The starting design is a 69-residue minibinder that lays two helices against a cyclic nucleotide-binding domain-containing protein from Paracoccus. All structures and effects described here come from computational prediction, not measurement.

Target sequence: MSHRLTELHRRIAGQSRLFAGLPAGMTDRLLDSAQVLRLARGQALFHQGDPATAIHIMAEGWVKLYRIAPNGAEAVVGVMTRGQSFGEPIALRRADYPVSAEASTASEVVALPAQAFAEPAASRFPEAASSILWRPSCTCKALASRSSS

Starting binder: SSEEFRFIKEAVEPQLKIMEEKGVKPTEENIEAYVEFVIEMYGLDPNNKEEFKKIGLEVLEKFKKENSQ

Predicted structure:
Amino acid sequence: MSHRLTELHRRIAGQSRLFAGLPAGMTDRLLDSAQVLRLARGQALFHQGDPATAIHIMAEGWVKLYRIAPNGAEAVVGVMTRGQSFGEPIALRRADYPVSAEASTASEVVALPAQAFAEPAASRFPEAASSILWRPSCTCKALASRSSS
Amino acid sequence: SSEEFRFIKEAVEPQLKIMEEKGVKPTEENIEAYVEFVIEMYGLDPNNKEEFKKIGLEVLEKFKKENSQ
Repeated sequence: MSHRLTELHRRIAGQSRLFAGLPAGMTDRLLDSAQVLRLARGQALFHQGDPATAIHIMAEGWVKLYRIAPNGAEAVVGVMTRGQSFGEPIALRRADYPVSAEASTASEVVALPAQAFAEPAASRFPEAASSILWRPSCTCKALASRSSS
Repeated sequence: SSEEFRFIKEAVEPQLKIMEEKGVKPTEENIEAYVEFVIEMYGLDPNNKEEFKKIGLEVLEKFKKENSQ
């Protein structure tokens, strides 16, 4: 069993907006810390309430996001597909996942330990630690780099 | 803020398209839950939660009208 990223995994994950604006070579160094998780259809990636310790990037397949209401009812929240990243702001705050994630098809997910991402970014670009919490509508690190303002 | 409101629109619109493609029928409850997920996962201002939900539901309504023909 191999958790090592292939070149295809690295290409797909490296195109994520999560890495936009990082210095040359930093994306590769961060991906060196990552593992690939292989999920069968129906297998959970994480459960609602689990501590968030990794940033996830879809490399293959589909993941369904859902919540369980206090009364036990399940509600689909959304779906994540190839190239999308999720969990970065929650993992960096060390919060709990607000939804469950389950593979809808056989899937491959790049898992990047959040600590690996926060430390290099903080040490090289103090304002870039804020940029890890990027909003999808923000296409550049300028909004994240305004953390002092 | 207006950027966060735009962000909600940009998050909900493609999600509805993906849901349709995957046979996941969107409901008001789904979209409200997705908006809450977006607020929490991307660190939007929770004081605007109800307005964010309203925007998400407006996007859903527009989507349903465009697909009711």

On binder helix 1, Q15, I18 and K22 meet target W62, G78 and V79. Helix 2 runs from N30, beside target V76, to Y42, beside target P89, and its E36 forms a salt bridge with target R67. Each round mutates the baseline, the best binder so far.

Round 1 tests Q15->H in helix 1, where glutamine rests on target G78 and hydrogen-bonds to the V79 backbone. The bottom line is poorer predicted binding. The variant cannot be placed reliably, perhaps because the more rigid histidine cannot reproduce that bond.

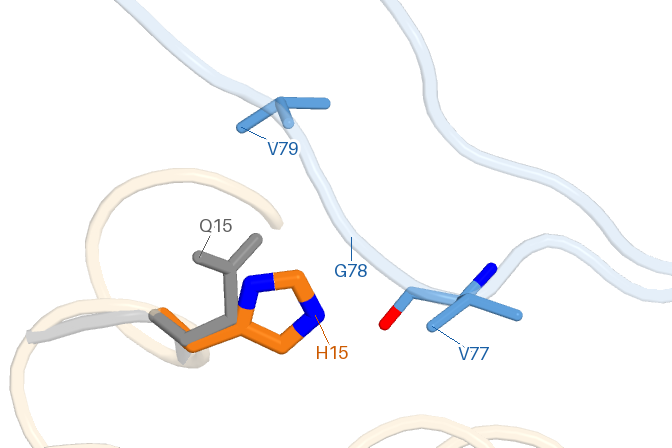
Q15->H overlaid on the baseline pose near target V77, G78 and V79, with the old side chain gray, the new one orange and target residues blue. Here and below, any dashes link polar atoms that lie close in one sampled model; only those that persist from model to model count as bonds in the text.

Round 2 makes E4->L/F37->A. E4 in helix 1 has no stable partner, while F37 in helix 2 covers target L65, V77 and V99. As modeled, the pair leaves binding about the same and is not kept. The binder shifts, with L4 and F7 reaching target L143 and A37 meeting P98. These gains may offset the lost ring.

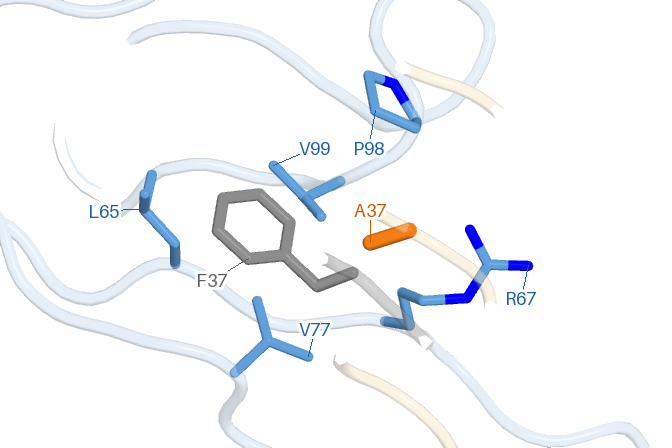
F37->A with target L65, V77, P98 and V99.

Round 3 tests E40->Y in helix 2, where glutamate touches target P98 and makes a backbone hydrogen bond to R93. Taken on its own, it is predicted to favor binding, and it enters the baseline. In a shifted pose, Y40 keeps both contacts, adds target I90 and hydrogen-bonds to the D96 backbone. Tyrosine probably suits a nonpolar patch edged by polar backbone groups.

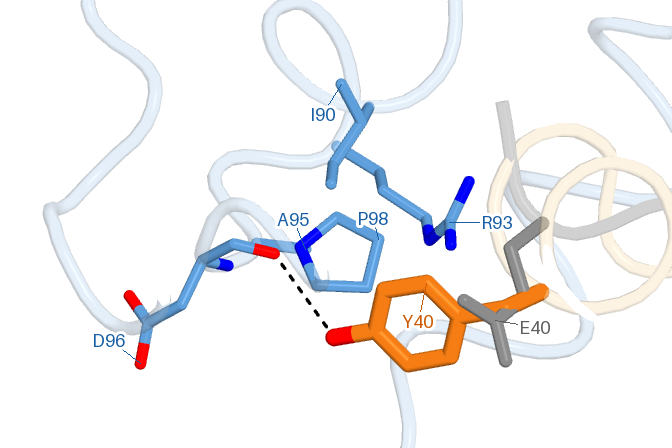
E40->Y with target I90, R93, D96 and P98.

Round 4 makes A33->V/F37->Y in helix 2. Both original residues touch target V77, and F37 also contacts L65, P98 and V99. The net prediction is poorer binding. The pose moves, V33 adds target R67, and Y37 loses V77. Either a hydroxyl in a nonpolar site or valine's low helix propensity could be responsible.

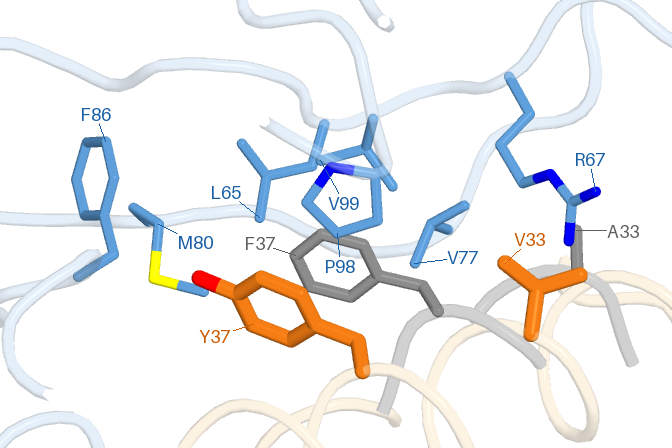
A33->V/F37->Y with target L65, R67, V77 and V99.

Round 5 tests M19->K in helix 1, where methionine only grazes target V77, G78 and V79. In the model, this appears to impair binding. No dependable pose emerges, possibly because a charge is costly so close to this nonpolar strand.

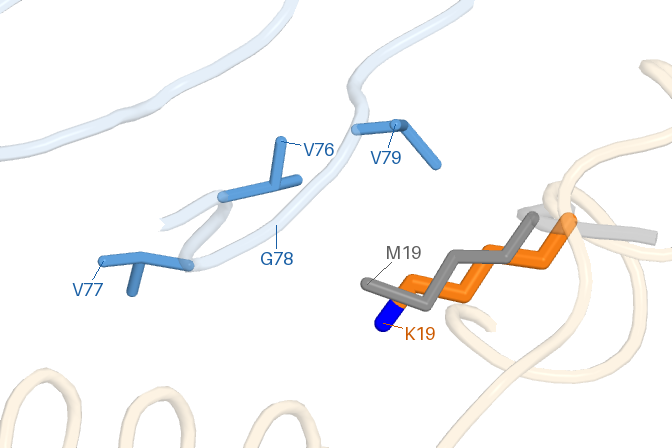
M19->K with target V76 through V79.

Round 6 tests A33->I, enlarging a side chain that lies against target V77. By itself, it is predicted to disfavor binding strongly. The binder's placement becomes uncertain. Like valine, isoleucine branches next to the backbone, which may fit poorly where the helix meets the target.

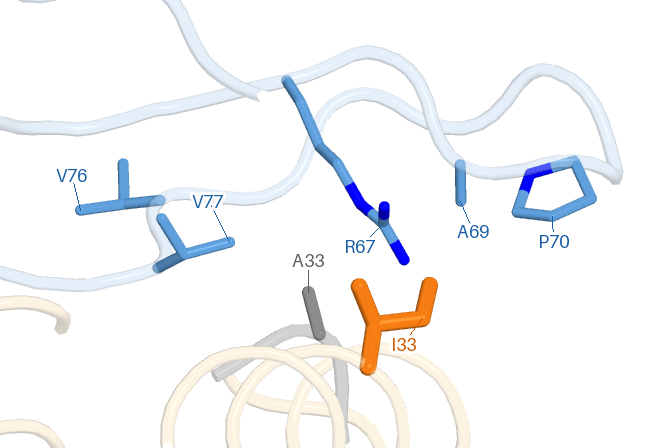
A33->I with target R67, V76 and V77.

Round 7 tests N30->Y in helix 2, where asparagine hydrogen-bonds to the backbone of target V76. The upshot is much poorer predicted binding. No reliable complex results, suggesting that a bulky ring cannot stand in for the short amide.

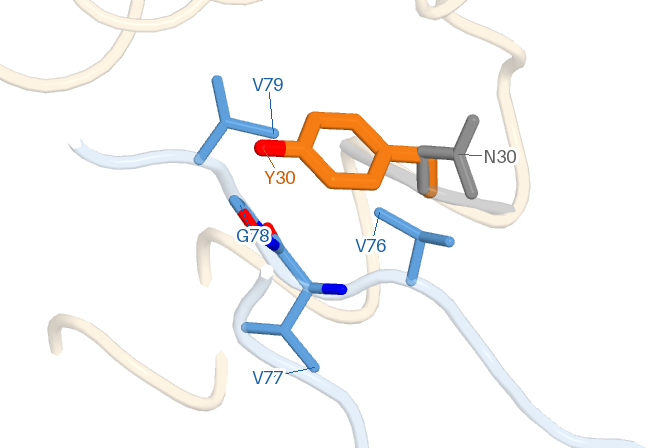
N30->Y overlaid on the baseline pose near target V76 through V79.

Round 8 combines M19->Y/N30->I/G43->Q. M19 skims target V77 through V79, N30 bonds to V76, and G43, in a binder loop, brushes target R93. Modeled together, they appear to impair binding severely. The pose is unresolved. Losing N30 is a plausible cause given round 7, though the effects cannot be separated.

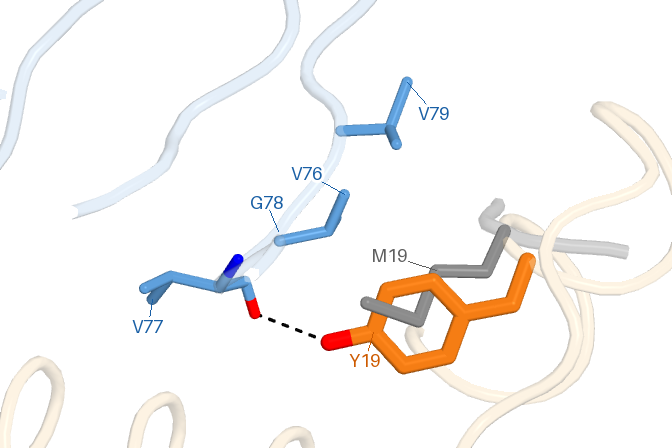
M19->Y with target V76 through V79.

Round 9 combines Q15->S/I18->F/N30->I. Q15 and N30 bond to the target backbone, and I18 in helix 1 lies against target V79, T81 and Q84. As a set, these are predicted to disfavor binding strongly. No trustworthy pose is found, perhaps because both amides that align the binder with the strand are gone.

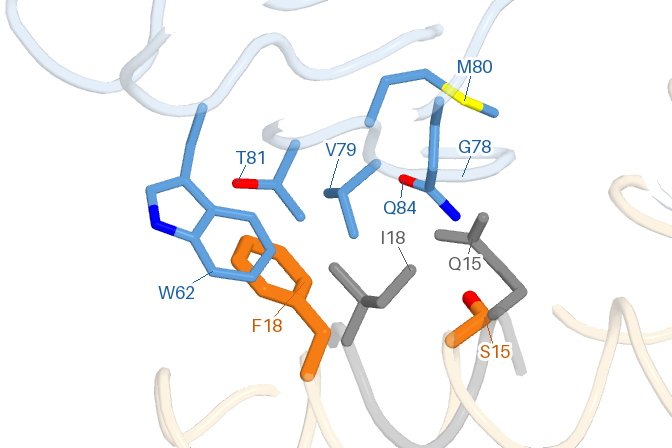
Q15->S/I18->F with target G78, V79, T81 and Q84.

Round 10 tests G43->E, at the loop glycine that lightly touches target R93. The bottom line is greatly improved predicted binding, and the mutation joins the baseline. The pose adjusts, with E43 lying against target R93 and forming salt bridges to R93 and K141. Charge complementarity with this basic patch likely explains the gain.

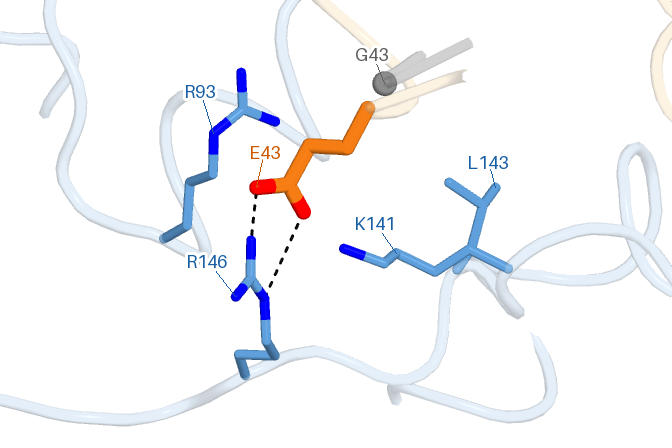
G43->E with target R93, K141, L143 and R146.

Round 11 combines A11->K/I18->L/A33->L. A11 in helix 1 has no lasting contact, I18 now touches target V79 and T81, and A33 touches V77. The modeled trio appears to enhance binding and becomes the baseline. In a shifted pose, L18 adds target M80, L33 keeps V77, and K11 remains free. Leucine may fit these helices better than isoleucine or valine, but no single mutation can be credited.

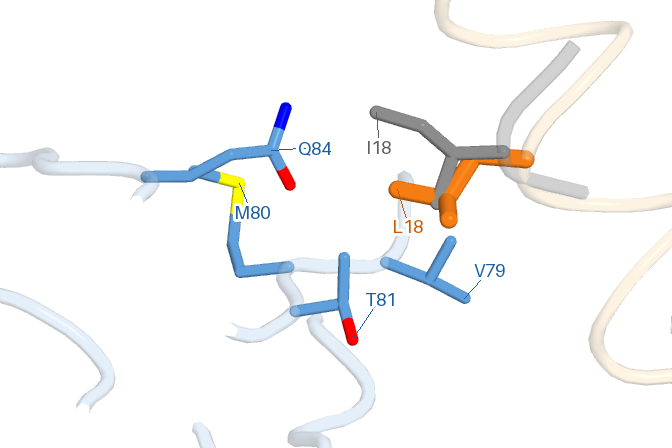
I18->L with target V79, M80, T81 and Q84.

Round 12 tests Y34->W in helix 2, where tyrosine leans on target V77. Taken alone, it appears binding-neutral in the prediction and is not kept. The pose shifts, W34 adds target G78 and M80, and binder K22 hydrogen-bonds to target T81. The extra contacts do not explain the unchanged outcome.

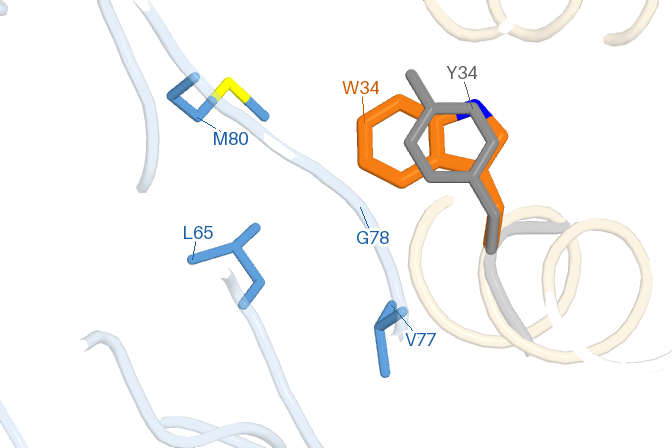
Y34->W with target L65, V77, G78 and M80.

Round 13 combines L18->M/M19->Y/N30->Q. L18 contacts target V79 through T81, M19 grazes V76 through V79, and N30 bonds to the V76 backbone. The overall prediction is much poorer binding. No pose can be assigned with confidence. Glutamine may be too long to replace N30, although the other mutations could also contribute.

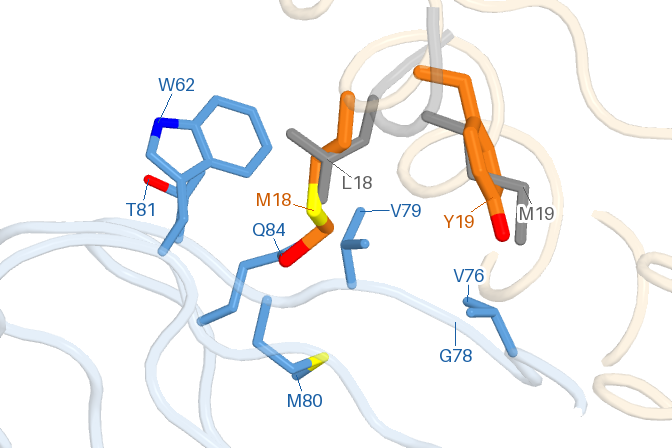
L18->M/M19->Y with target V76, V79, M80 and T81.

Round 14 tests E32->T, at a helix 2 position with no persistent target contact. As modeled, it leaves binding essentially unaffected, and the baseline stands. T32 also finds no partner, consistent with a position outside the interface.

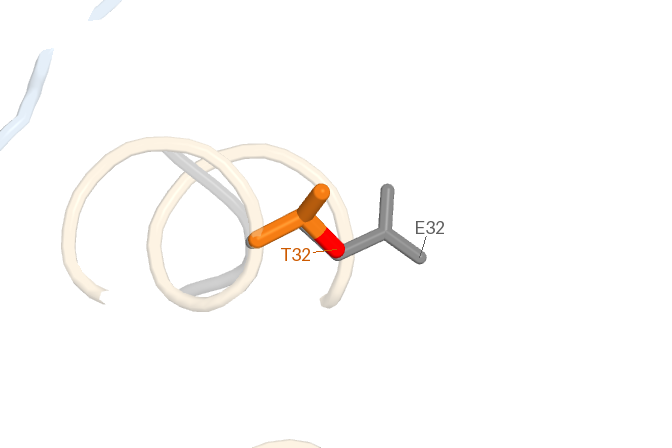
E32->T, with no target residue near enough to draw.

Round 15 makes K22->L/E29->Q. K22 in helix 1 rests on target W62, and E29 in helix 2 brushes A75. Taken together, they are predicted to disfavor binding. L22 adds target V79, Q29 stays marginal, and binder M19 and N30 gain contacts with target V79 and V77, respectively. These contacts leave the decline unexplained.

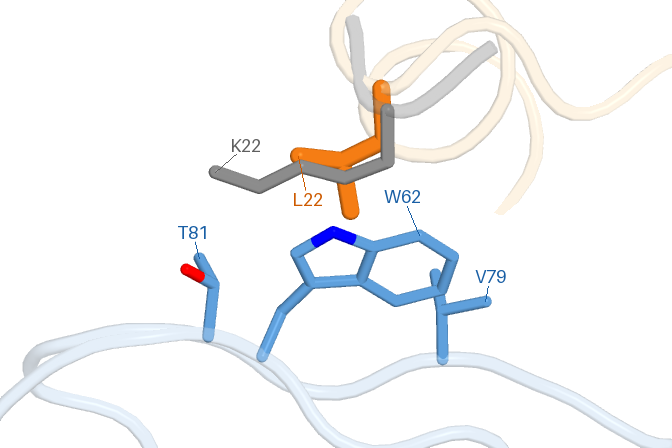
K22->L with target W62, V79 and T81.

Round 16 makes K22->A/Y34->W, at residues touching target W62 and V77, respectively. The net result is improved predicted binding, and both are kept. A22 retains W62, and W34 spans target V77, G78 and M80. Binder L18, E21 and L33 gain target Q84, W62 and A75, respectively, while V24 loses W62 and M41 loses P89. Since Y34->W alone is neutral, the smaller residue at 22 probably helps, by itself or together with W34.

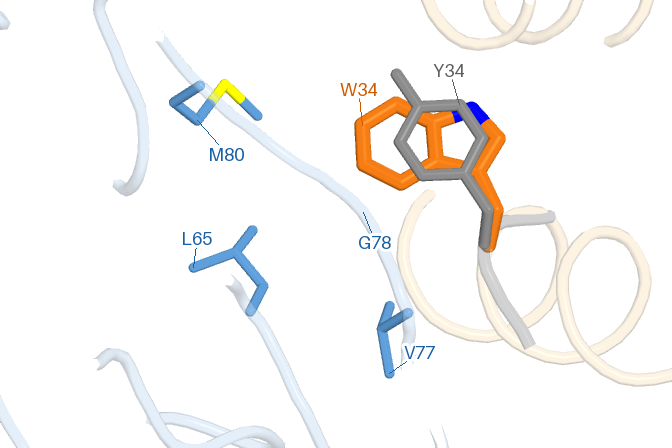
Y34->W with target L65, V77, G78 and M80.

The best design overall carries A11->K/I18->L/K22->A/A33->L/Y34->W/E40->Y/G43->E. Its interface is modeled with confidence, and it is predicted to bind far better than the starting design.

Final binder: SSEEFRFIKEKVEPQLKLMEEAGVKPTEENIELWVEFVIYMYELDPNNKEEFKKIGLEVLEKFKKENSQ

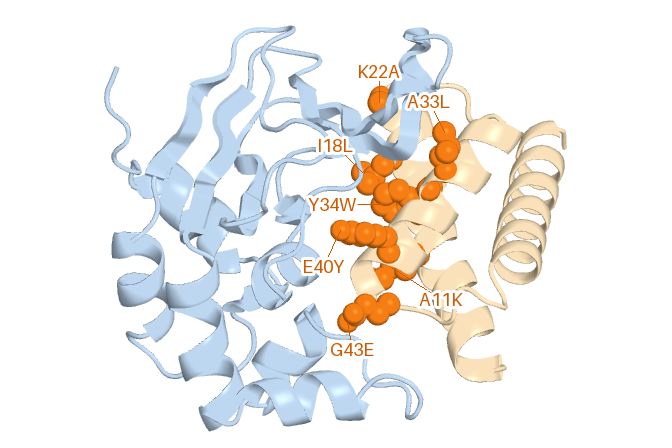
The final complex, with the target pale blue, the binder pale orange and side chains that differ from the start as orange spheres.

Against this target, the predictions favor a binder whose Q15 and N30 amides hydrogen-bond to the backbone of target V79 and V76. Around them, they favor nonpolar packing from binder L18, L33, an aromatic at 34, F37 and M41, although F37->A is tolerated alongside E4->L. Alanine is preferred at 22, beside target W62, at least with W34 present. The clearest individual gains come from tyrosine at 40, against target I90 and P98, and glutamate at 43, facing target R93. Binder E36 pairs with target R67 and Y42 covers P89 and W134, though neither is varied.

The predictions argue against histidine at 15, lysine at 19, isoleucine and possibly valine at 33, and replacing N30, since every variant lacking it fares far worse. Added contacts alone do not ensure better predicted binding.